# Minibinder design against the large subunit of a Corynebacterium molybdopterin converting factor

The target is the large subunit of molybdopterin converting factor from Corynebacterium.

Target sequence: MSTNPADPSYVAQDTGVLLGAEISNQPLQAPDISTPTMGAVVRFDGIVRNHDGGHGGVELLTYTCHPSAPQRIQEVAEEVLKDHPDVRLWCAHRIGDLQVGDAAFIVLAASAHRQAAFDAASTLADRVKAEVPIWKEQQFNDGNATWVGLE

Starting binder sequence: MKEVKRELIKIKKRKAYDKKGKEIPVLAVRLKDPNGTWIILLLAEILKDGYILHYYDLKGKAVKLKAKNEKELEKMIYKILNDVYNEFFN

Computed backbone of the complex, before any changes:
């Protein structure tokens, strides 16, 4: 491990790190992904909104996941890291009952360069949504309940 | 190989939305896991002349299957739930 800042490997030693990729039934707690060698940190929050699918008045959002989801989110994150080796990554998706304003999904990316952090964060967020088997059900304040995620 | 017991299965009529926001009537099929949590494992889209099952296979890949009637739907539901139960919960 290099201790010399002039060595090209000094920054590289902190990259290529997946800090975690998790499914959690508790409020999400994002780690500190930064290191002194990383000048950019990007965070994406997927927050429960008060409307969805053209409906207002969302009161409760329930996420459940297929039992394979904990392994799938880990696999997806590892693949993204392989394609974006200059970053540090973390993500987590919450399951259970969430209220408006709760974070359902958090992605963190850190890099020495701003664009690398943005690209990795965007890619990870897109791929988790597309490839990790998580269902959501929305309940509205008029007593109706709906599901979102069908094609 | 165990068959999943009916008491671990819950089926409710719900509304779902496609990615364009169109409302779709579905049957939401839940399985109770060992921790007591009800997990949605499939949605059966209700058609005039049958059903489309939307679910995930054992590796987490999205699958669609068509069932012609209620009898075929029930058979498919039990097979899917038994596979998940035996792979992950047994």
């Amino acid at each position: 491990m290099s201790t010399n800042p002039a060595d090209p490997s000094y920054v590289a030693q902190d990259t290529g790190v997946l800090l975690g990729a998790e499914i959690s039934n508790q409020p999400l707690q994002a780690p500190d992904i930064s290191t002194p060698t990383m000048g950019a940190v990007v965070r994406f929050d997927g927050i429960v909104r008060n409307h969805d699918g053209g409906h207002g008045g969302v009161e409760l959002l329930t996420y459940t996941c297929h039992p394979s989801a904990p392994q799938r989110i880990q696999e997806v994150a590892e693949e993204v890291l392989k394609d974006h080796p200059d970053v540090r990554l973390w993500c987590a998706h919450r399951i259970g009952d969430l209220q408006v304003g709760d974070a359902a999904f958090i992605v963190l990316a850190a890099s020495a360069h701003r664009q690398a952090a943005f690209d990795a964060a965007s890619t990870l967020a897109d791929r988790v949504k597309a490839e990790v088997p998580i269902w959501k059900e929305q309940q509205f304040n008029d007593g109706n309940a709906t599901w979102v995620g069908l094609e | 190989m165990k068959e999943v017991k009916r008491e671990l299965i819950k089926i409710k009529k719900r509304k779902a939305y496609d990615k364009k926001g169109k409302e779709i009537p579905v049957l939401a099929v839940r399985l109770k896991d060992p921790n007591g949590t009800w997990i949605i494992l499939l949605l059966a889209e209700i058609l005039k002349d049958g059903y489309i099952l939307h679910y995930y296979d054992l590796k987490g890949k999205a699958v669609k299957l068509k069932a012609k009637n209620e009898k075929e739907l029930e058979k498919m539901i039990y097979k899917i739930l038994n596979d998940v139960y035996n792979e992950f919960f047994n």

All structures and outcomes below are predictions from a structural model, plausible but untested by experiment.

## Around target H66, P67 and S68

The first design makes the mutations I39E+G60S in the starting binder. I39, in the third strand, only grazes target T64 and C65, while G60, in the fifth, hydrogen bonds through its backbone to target S68. The design ranks lower than the start.

S60 still hydrogen bonds to target S68 and now rests against R72 and P133, while E39 makes little contact. Elsewhere, binder I40 loses its backbone hydrogen bond to target W135, and binder R14 its salt bridge to target E137. A side chain added at the close approach of position 60 may shift the sheet, though the new charge at 39 could also contribute. The starting sequence remains the working design.

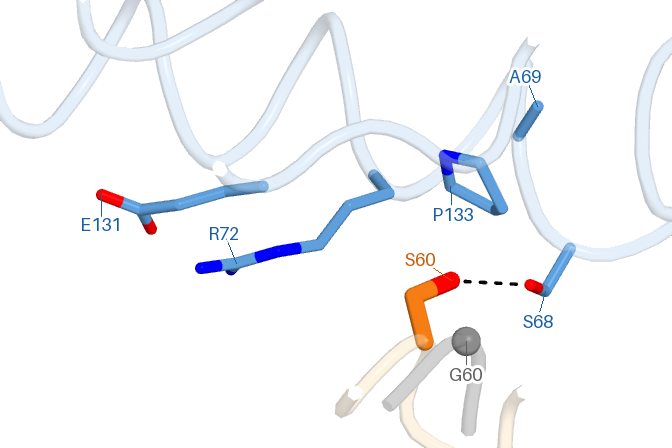
G60S beside target S68, R72 and P133, with the old side chain in gray, the new one in orange and target residues in blue. Each close-up shows one of several predicted models, with close polar atoms joined by dashes; a bond that most other predictions lack is treated as absent in the text.

Next comes K64L+F88L. Binder K64, in the fifth strand, forms a salt bridge with target E151, and F88, on the binder's helix, lies against target H66, P67 and S68. Predicted binding is sharply reduced, and the pair is dropped.

The model cannot place this binder with confidence, so there are no new contacts to read. Leucine cannot form a salt bridge, and it lacks the flat aromatic face that stacks well on a proline ring. Either loss could matter.

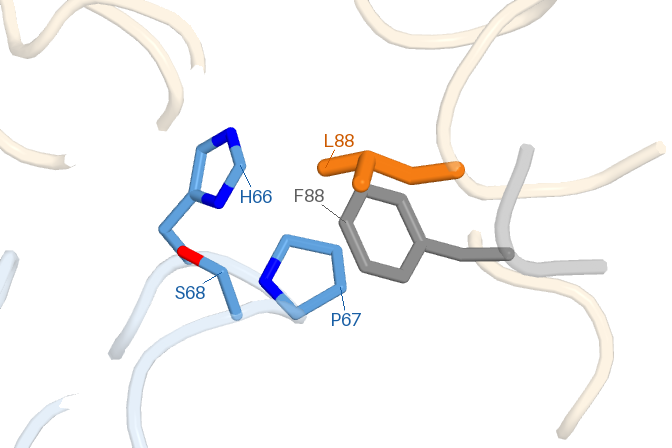
F88L next to target H66, P67 and S68.

K15L+Y56R changes two separate sites. In the binder's first strand, K15 leans on target T146 and pairs backbone to backbone with W147. In the fourth strand, Y56 sits among target H66, P133 and W135. This design ranks far worse, and the working design stands.

Again no reliable binding arrangement emerges. Arginine puts a flexible, charged chain among rings that probably suit tyrosine better. Leucine at 15 could in principle keep the backbone pairing, but its effect cannot be separated from that of Y56R.

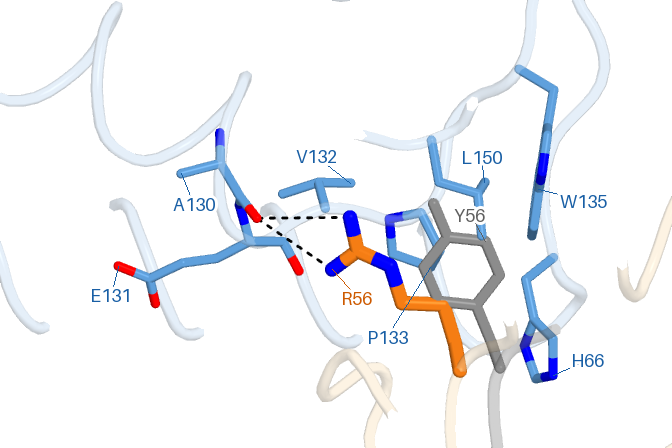
Y56R among target H66, P133 and W135.

In L41W+Y56F, the tyrosine in that same ring cluster changes together with L41, a third-strand residue that only brushes target H66, P67 and W135. The design comes out far behind in the prediction and is set aside.

Its position on the target is uncertain. Phenylalanine removes only a hydroxyl, whereas tryptophan adds considerable bulk next to the same target residues. Crowding is a reasonable guess, although the hydroxyl may matter too.

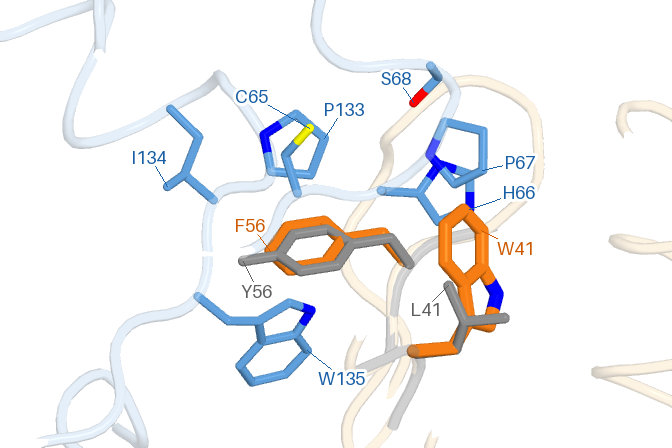
Y56F and L41W, overlaid on the working design's pose, near target H66, P67, P133 and W135.

K15F+I39Y places aromatic rings at two binder positions already met: K15, which contacts target T146 and W147, and I39, which skims T64 and C65. The modelled interface deteriorates severely, so neither mutation is kept.

With no trustworthy placement, the cause stays open. Both designs that make position 15 hydrophobic fare badly, which may indicate a preference for a polar side chain there, but each also carries another mutation.

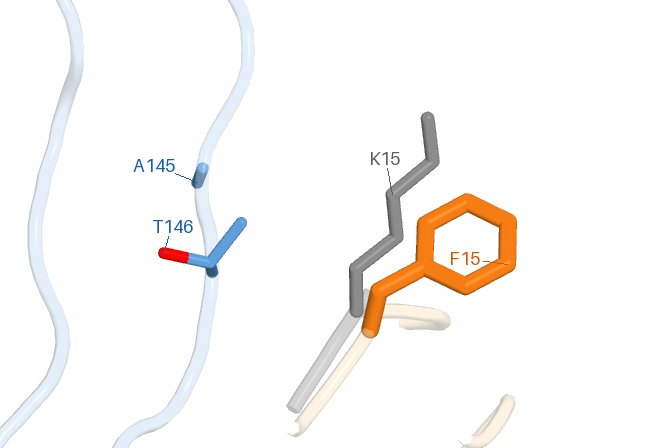
K15F beside target A145 and T146.

## Along the target strand at W147

Y17I+I40V puts smaller side chains at two strand positions. Binder Y17 lies against target H55, T146 and V148, and its backbone hydrogen bonds to W147 and G149. Binder I40 touches target W135 and W147 and makes a backbone hydrogen bond to W135. The design ranks higher and becomes the working design.

I17 gives up target H55 but keeps the other contacts and extends the backbone pairing to L150. V40 retains the W147 contact but not those with W135. Isoleucine branches close to the backbone and favors strand geometry, which may help the two strands pair, though the gain belongs to both mutations together. Binder K64 also loses its salt bridge to target E151, suggesting that this bridge is dispensable.

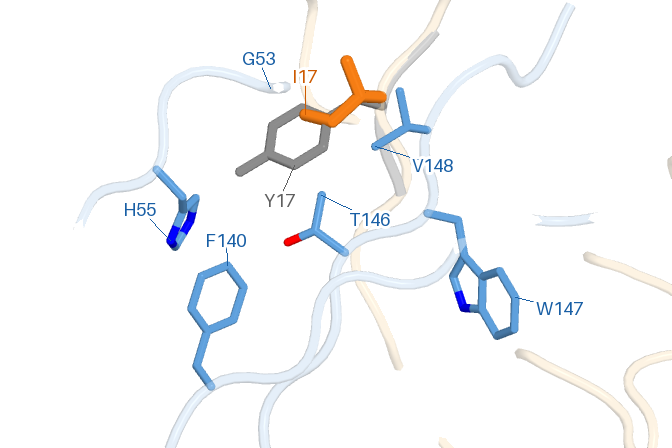
Y17I near target H55, T146, W147 and V148.

The next design is V40Q+N69D. Binder V40 rests on target W147, and N69 sits in a binder loop with no lasting target contact. It ranks worse than the working design and is discarded.

Q40 reaches both target W135 and W147, binder L43 loses W135, and D69 stays off the interface. These contacts do not clearly explain the decline, which could come from either the polar group at 40 or an indirect effect of the new loop charge.

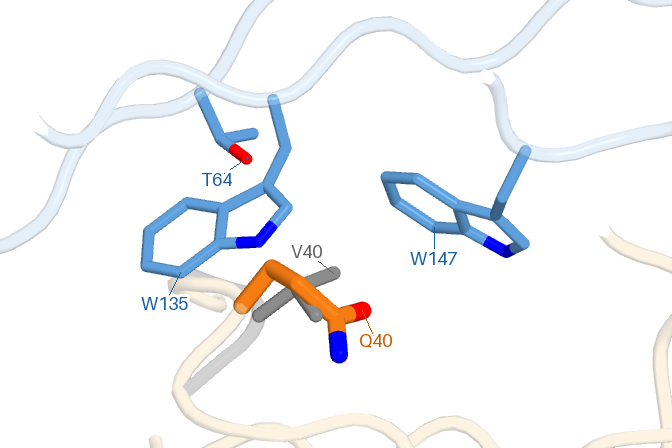
V40Q near target T64, W135 and W147.

A16F+D18A alters the binder's first strand on either side of I17. A16 nestles against target W147 and L150, while D18 just reaches L150. Predicted binding is greatly reduced, leaving the working design as it is.

F16 spreads over target W147, V148, G149 and L150, but A18 makes no consistent contact and binder I24 loses L150. The large ring may wedge into a space sized for a methyl group and strain the strand pairing, although losing the aspartate could also play a part. A broader contact is not necessarily a better fit.

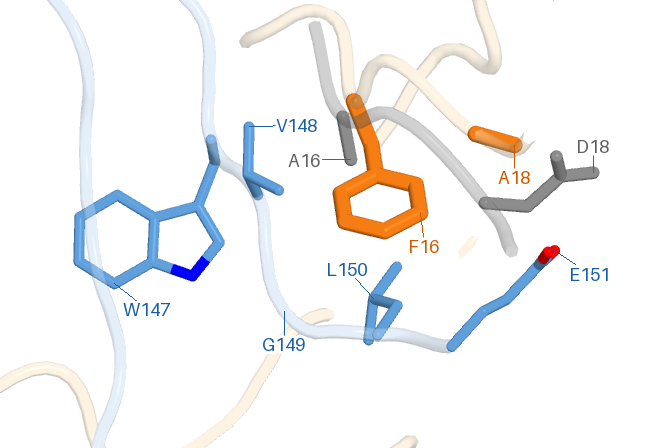
A16F and D18A along target W147 through E151.

## Target P67, R72 and the interface rim

L41M+K61Y follows. In the working design, binder L41 touches target P67, and K61, in the fifth strand, holds its positive charge close to that of target R72. The modelled interface improves, and both mutations are carried forward.

M41 keeps the P67 contact, and Y61 now lies against target R72. Replacing the lysine probably relieves a repulsion while offering a ring that arginine can stack on. Flexible methionine may also fit beside the proline more easily than bulky tryptophan did. The two contributions are not tested separately.

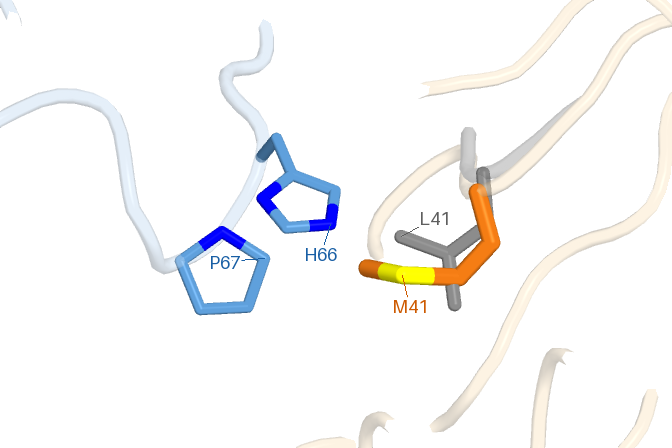
L41M beside target H66 and P67.

E23L+V40Q pairs a second-strand mutation with another try of glutamine at 40. Binder E23 has no persistent target contact, and V40 at this stage touches both target W135 and W147. Predicted binding is essentially unchanged, and the working design is retained.

L23 picks up target H55, and Q40 touches the same tryptophans as valine. Glutamine therefore seems tolerable here, which casts some suspicion on N69D in the earlier pairing. However, the background sequence differs, and L23 could be masking a cost.

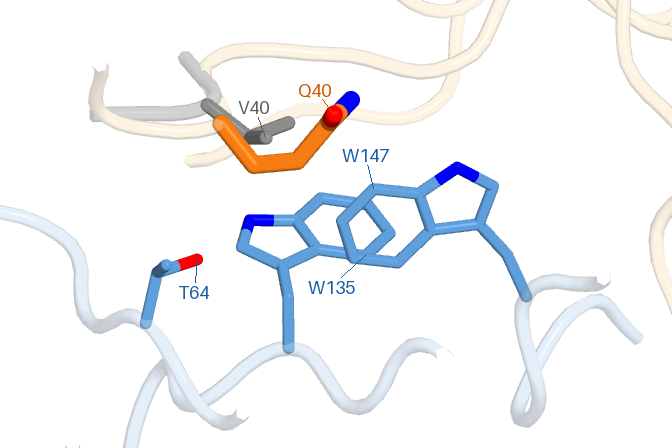
V40Q with target T64, W135 and W147.

E45Q+K48D changes a binder residue in the third strand and one in a nearby loop, neither in regular contact with the target. The design ranks about level with the working design and is not adopted.

Q45 and D48 also stay clear of the target, which probably explains why these charge changes make so little difference.

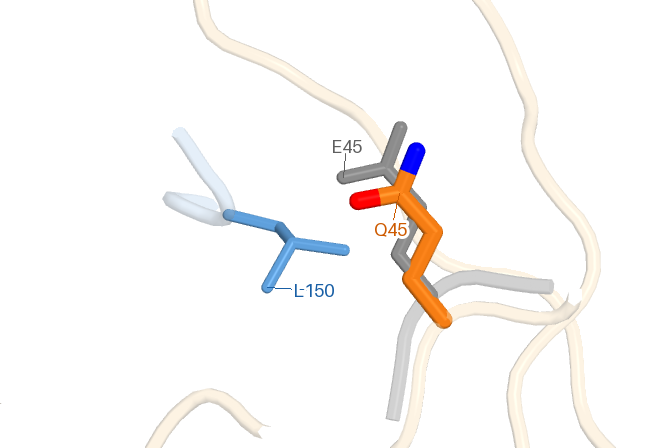
E45Q with target L150.

## The surface around target W135, E137 and W147

I17V+L43A trims two hydrophobic side chains. Binder I17 contacts target T146 and pairs through its backbone with W147 and G149. L43, in the third strand, spans target W135, W147 and L150. The design comes out neither ahead nor behind, so I17 and L43 stay.

V17 keeps the backbone bond to target W147 and touches V148, but loses T146 and G149. A43 no longer reaches W135. Binder V26 gains contact with target W147 as R14 loses it. Neighboring side chains may compensate for the lost bulk, and valine shares isoleucine's preference for strands.

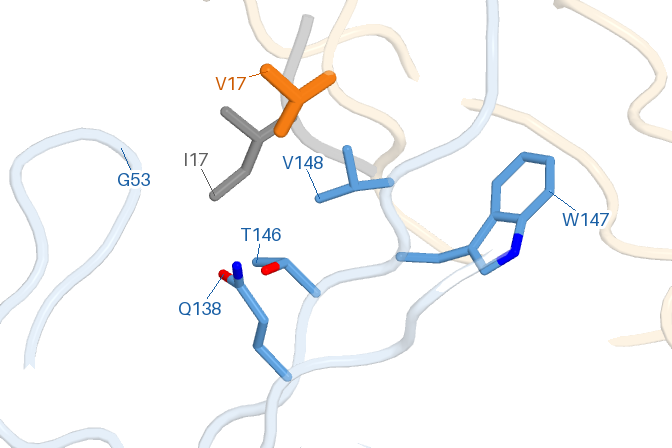
I17V near target T146, W147 and V148.

Y56W+V84L enlarges binder Y56, among target H66, P133 and W135, and V84, a helix residue resting on target P67. This design ranks much lower and is not kept.

W56 holds the old contacts and adds target I134, L84 moves from P67 to H66, and binder A16 loses target W147. Both larger side chains now bear on H66, so overpacking is plausible. Arginine, phenylalanine and tryptophan at 56 have each appeared in a design that fares far worse, suggesting a close fit for tyrosine, although none was tested alone.

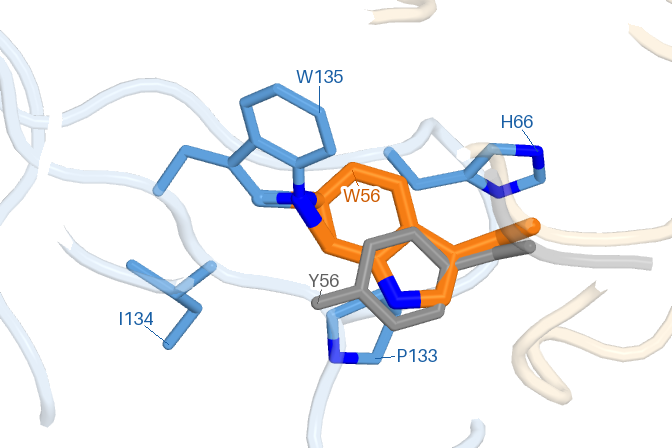
Y56W among target H66, P133, I134 and W135.

R14G+R30K replaces a pair of binder arginines, in the first and second strands, that both form salt bridges with target E137. R14 also lies on target W147. The design comes out ahead in the prediction and takes over as the working design.

K30 keeps its salt bridge, while G14 only grazes target A145 and W147. Binder K12 now rests on W147, K15 gains a backbone hydrogen bond to A145, and I17 shifts from T146 to V148. Binder A16 and V40 lose W147. One positive partner appears sufficient for E137, and removing the long side chain at 14 may let the strands pair further along. Neither mutation is isolated, so that remains an inference.

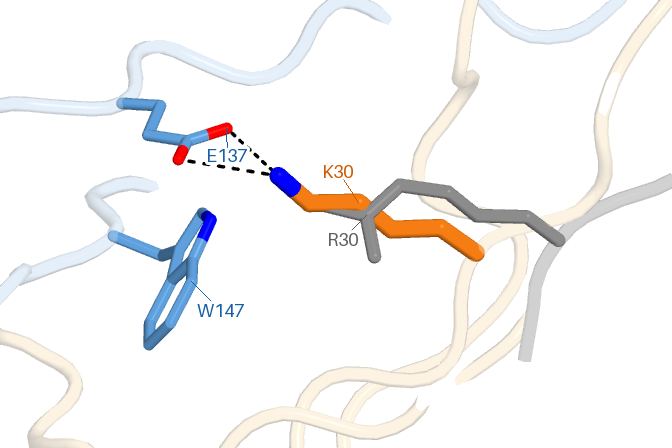
R30K with target E137 and W147.

V40P+N90Q changes binder V40, which now touches target W135, and N90, the terminal residue, which has no stable target contact. Predicted binding is reduced, and the working design stays.

P40 touches target T64 and W135, while Q90 remains off the interface. Binder K12 and V26 lose target W147, and K15 loses its backbone bond to A145, although I17 regains T146. Proline lacks a backbone NH and fits poorly within strands, so it may distort the sheet that presents these residues.

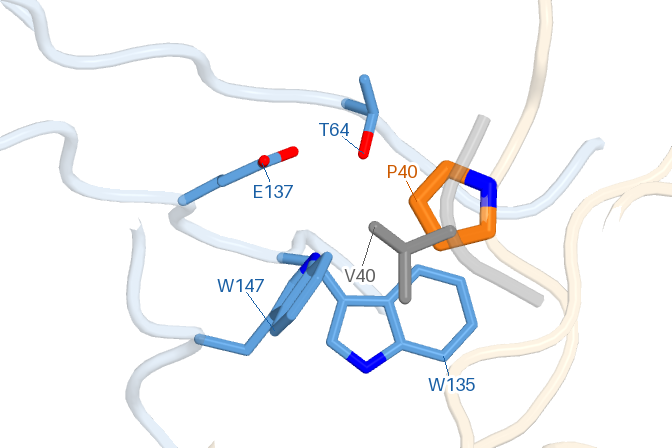
V40P near target T64, W135, E137 and W147.

## What the target wants from a binder

The best design overall carries R14G+Y17I+R30K+I40V+L41M+K61Y. It ranks far higher than the start, and its interface is modelled with confidence.

Final binder sequence: MKEVKRELIKIKKGKAIDKKGKEIPVLAVKLKDPNGTWIVMLLAEILKDGYILHYYDLKGYAVKLKAKNEKELEKMIYKILNDVYNEFFN

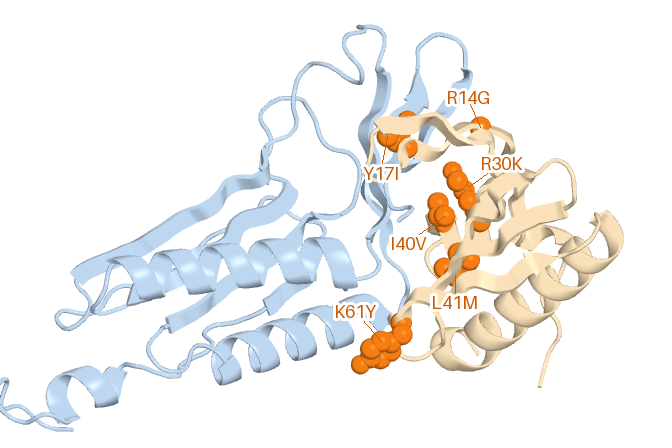
The whole final complex, with the target in pale blue, the binder in pale orange and side chains that differ from the start as orange spheres.

The predictions favor a binder strand that pairs with the target's backbone at A145 and W147, through binder positions 15 and 17. The preferred strand has glycine at 14, lysine at 15, a small residue at 16 and isoleucine or valine at 17. Beside it, target W135, W147 and L150 take mostly nonpolar cover from binder V26, A28, V40 and L43, helped by K12 and H54. A single positive side chain at 30 serves target E137.

At the other end, the predictions favor tyrosine at 56 against target H66, P133 and W135, with binder M41, V84, F88 and F89 gathered around target P67. Glycine at 60 allows a close backbone approach to target S68. Tyrosine at 61 suits target R72, which it both rests on and hydrogen bonds to in the final model.

Since every design changes two residues, the warnings are provisional. The predictions argue against replacing Y56 or F88, adding bulk at 16 or 84, and placing tryptophan at 41, a hydrophobic residue at 15, proline at 40 or a positive charge facing target R72.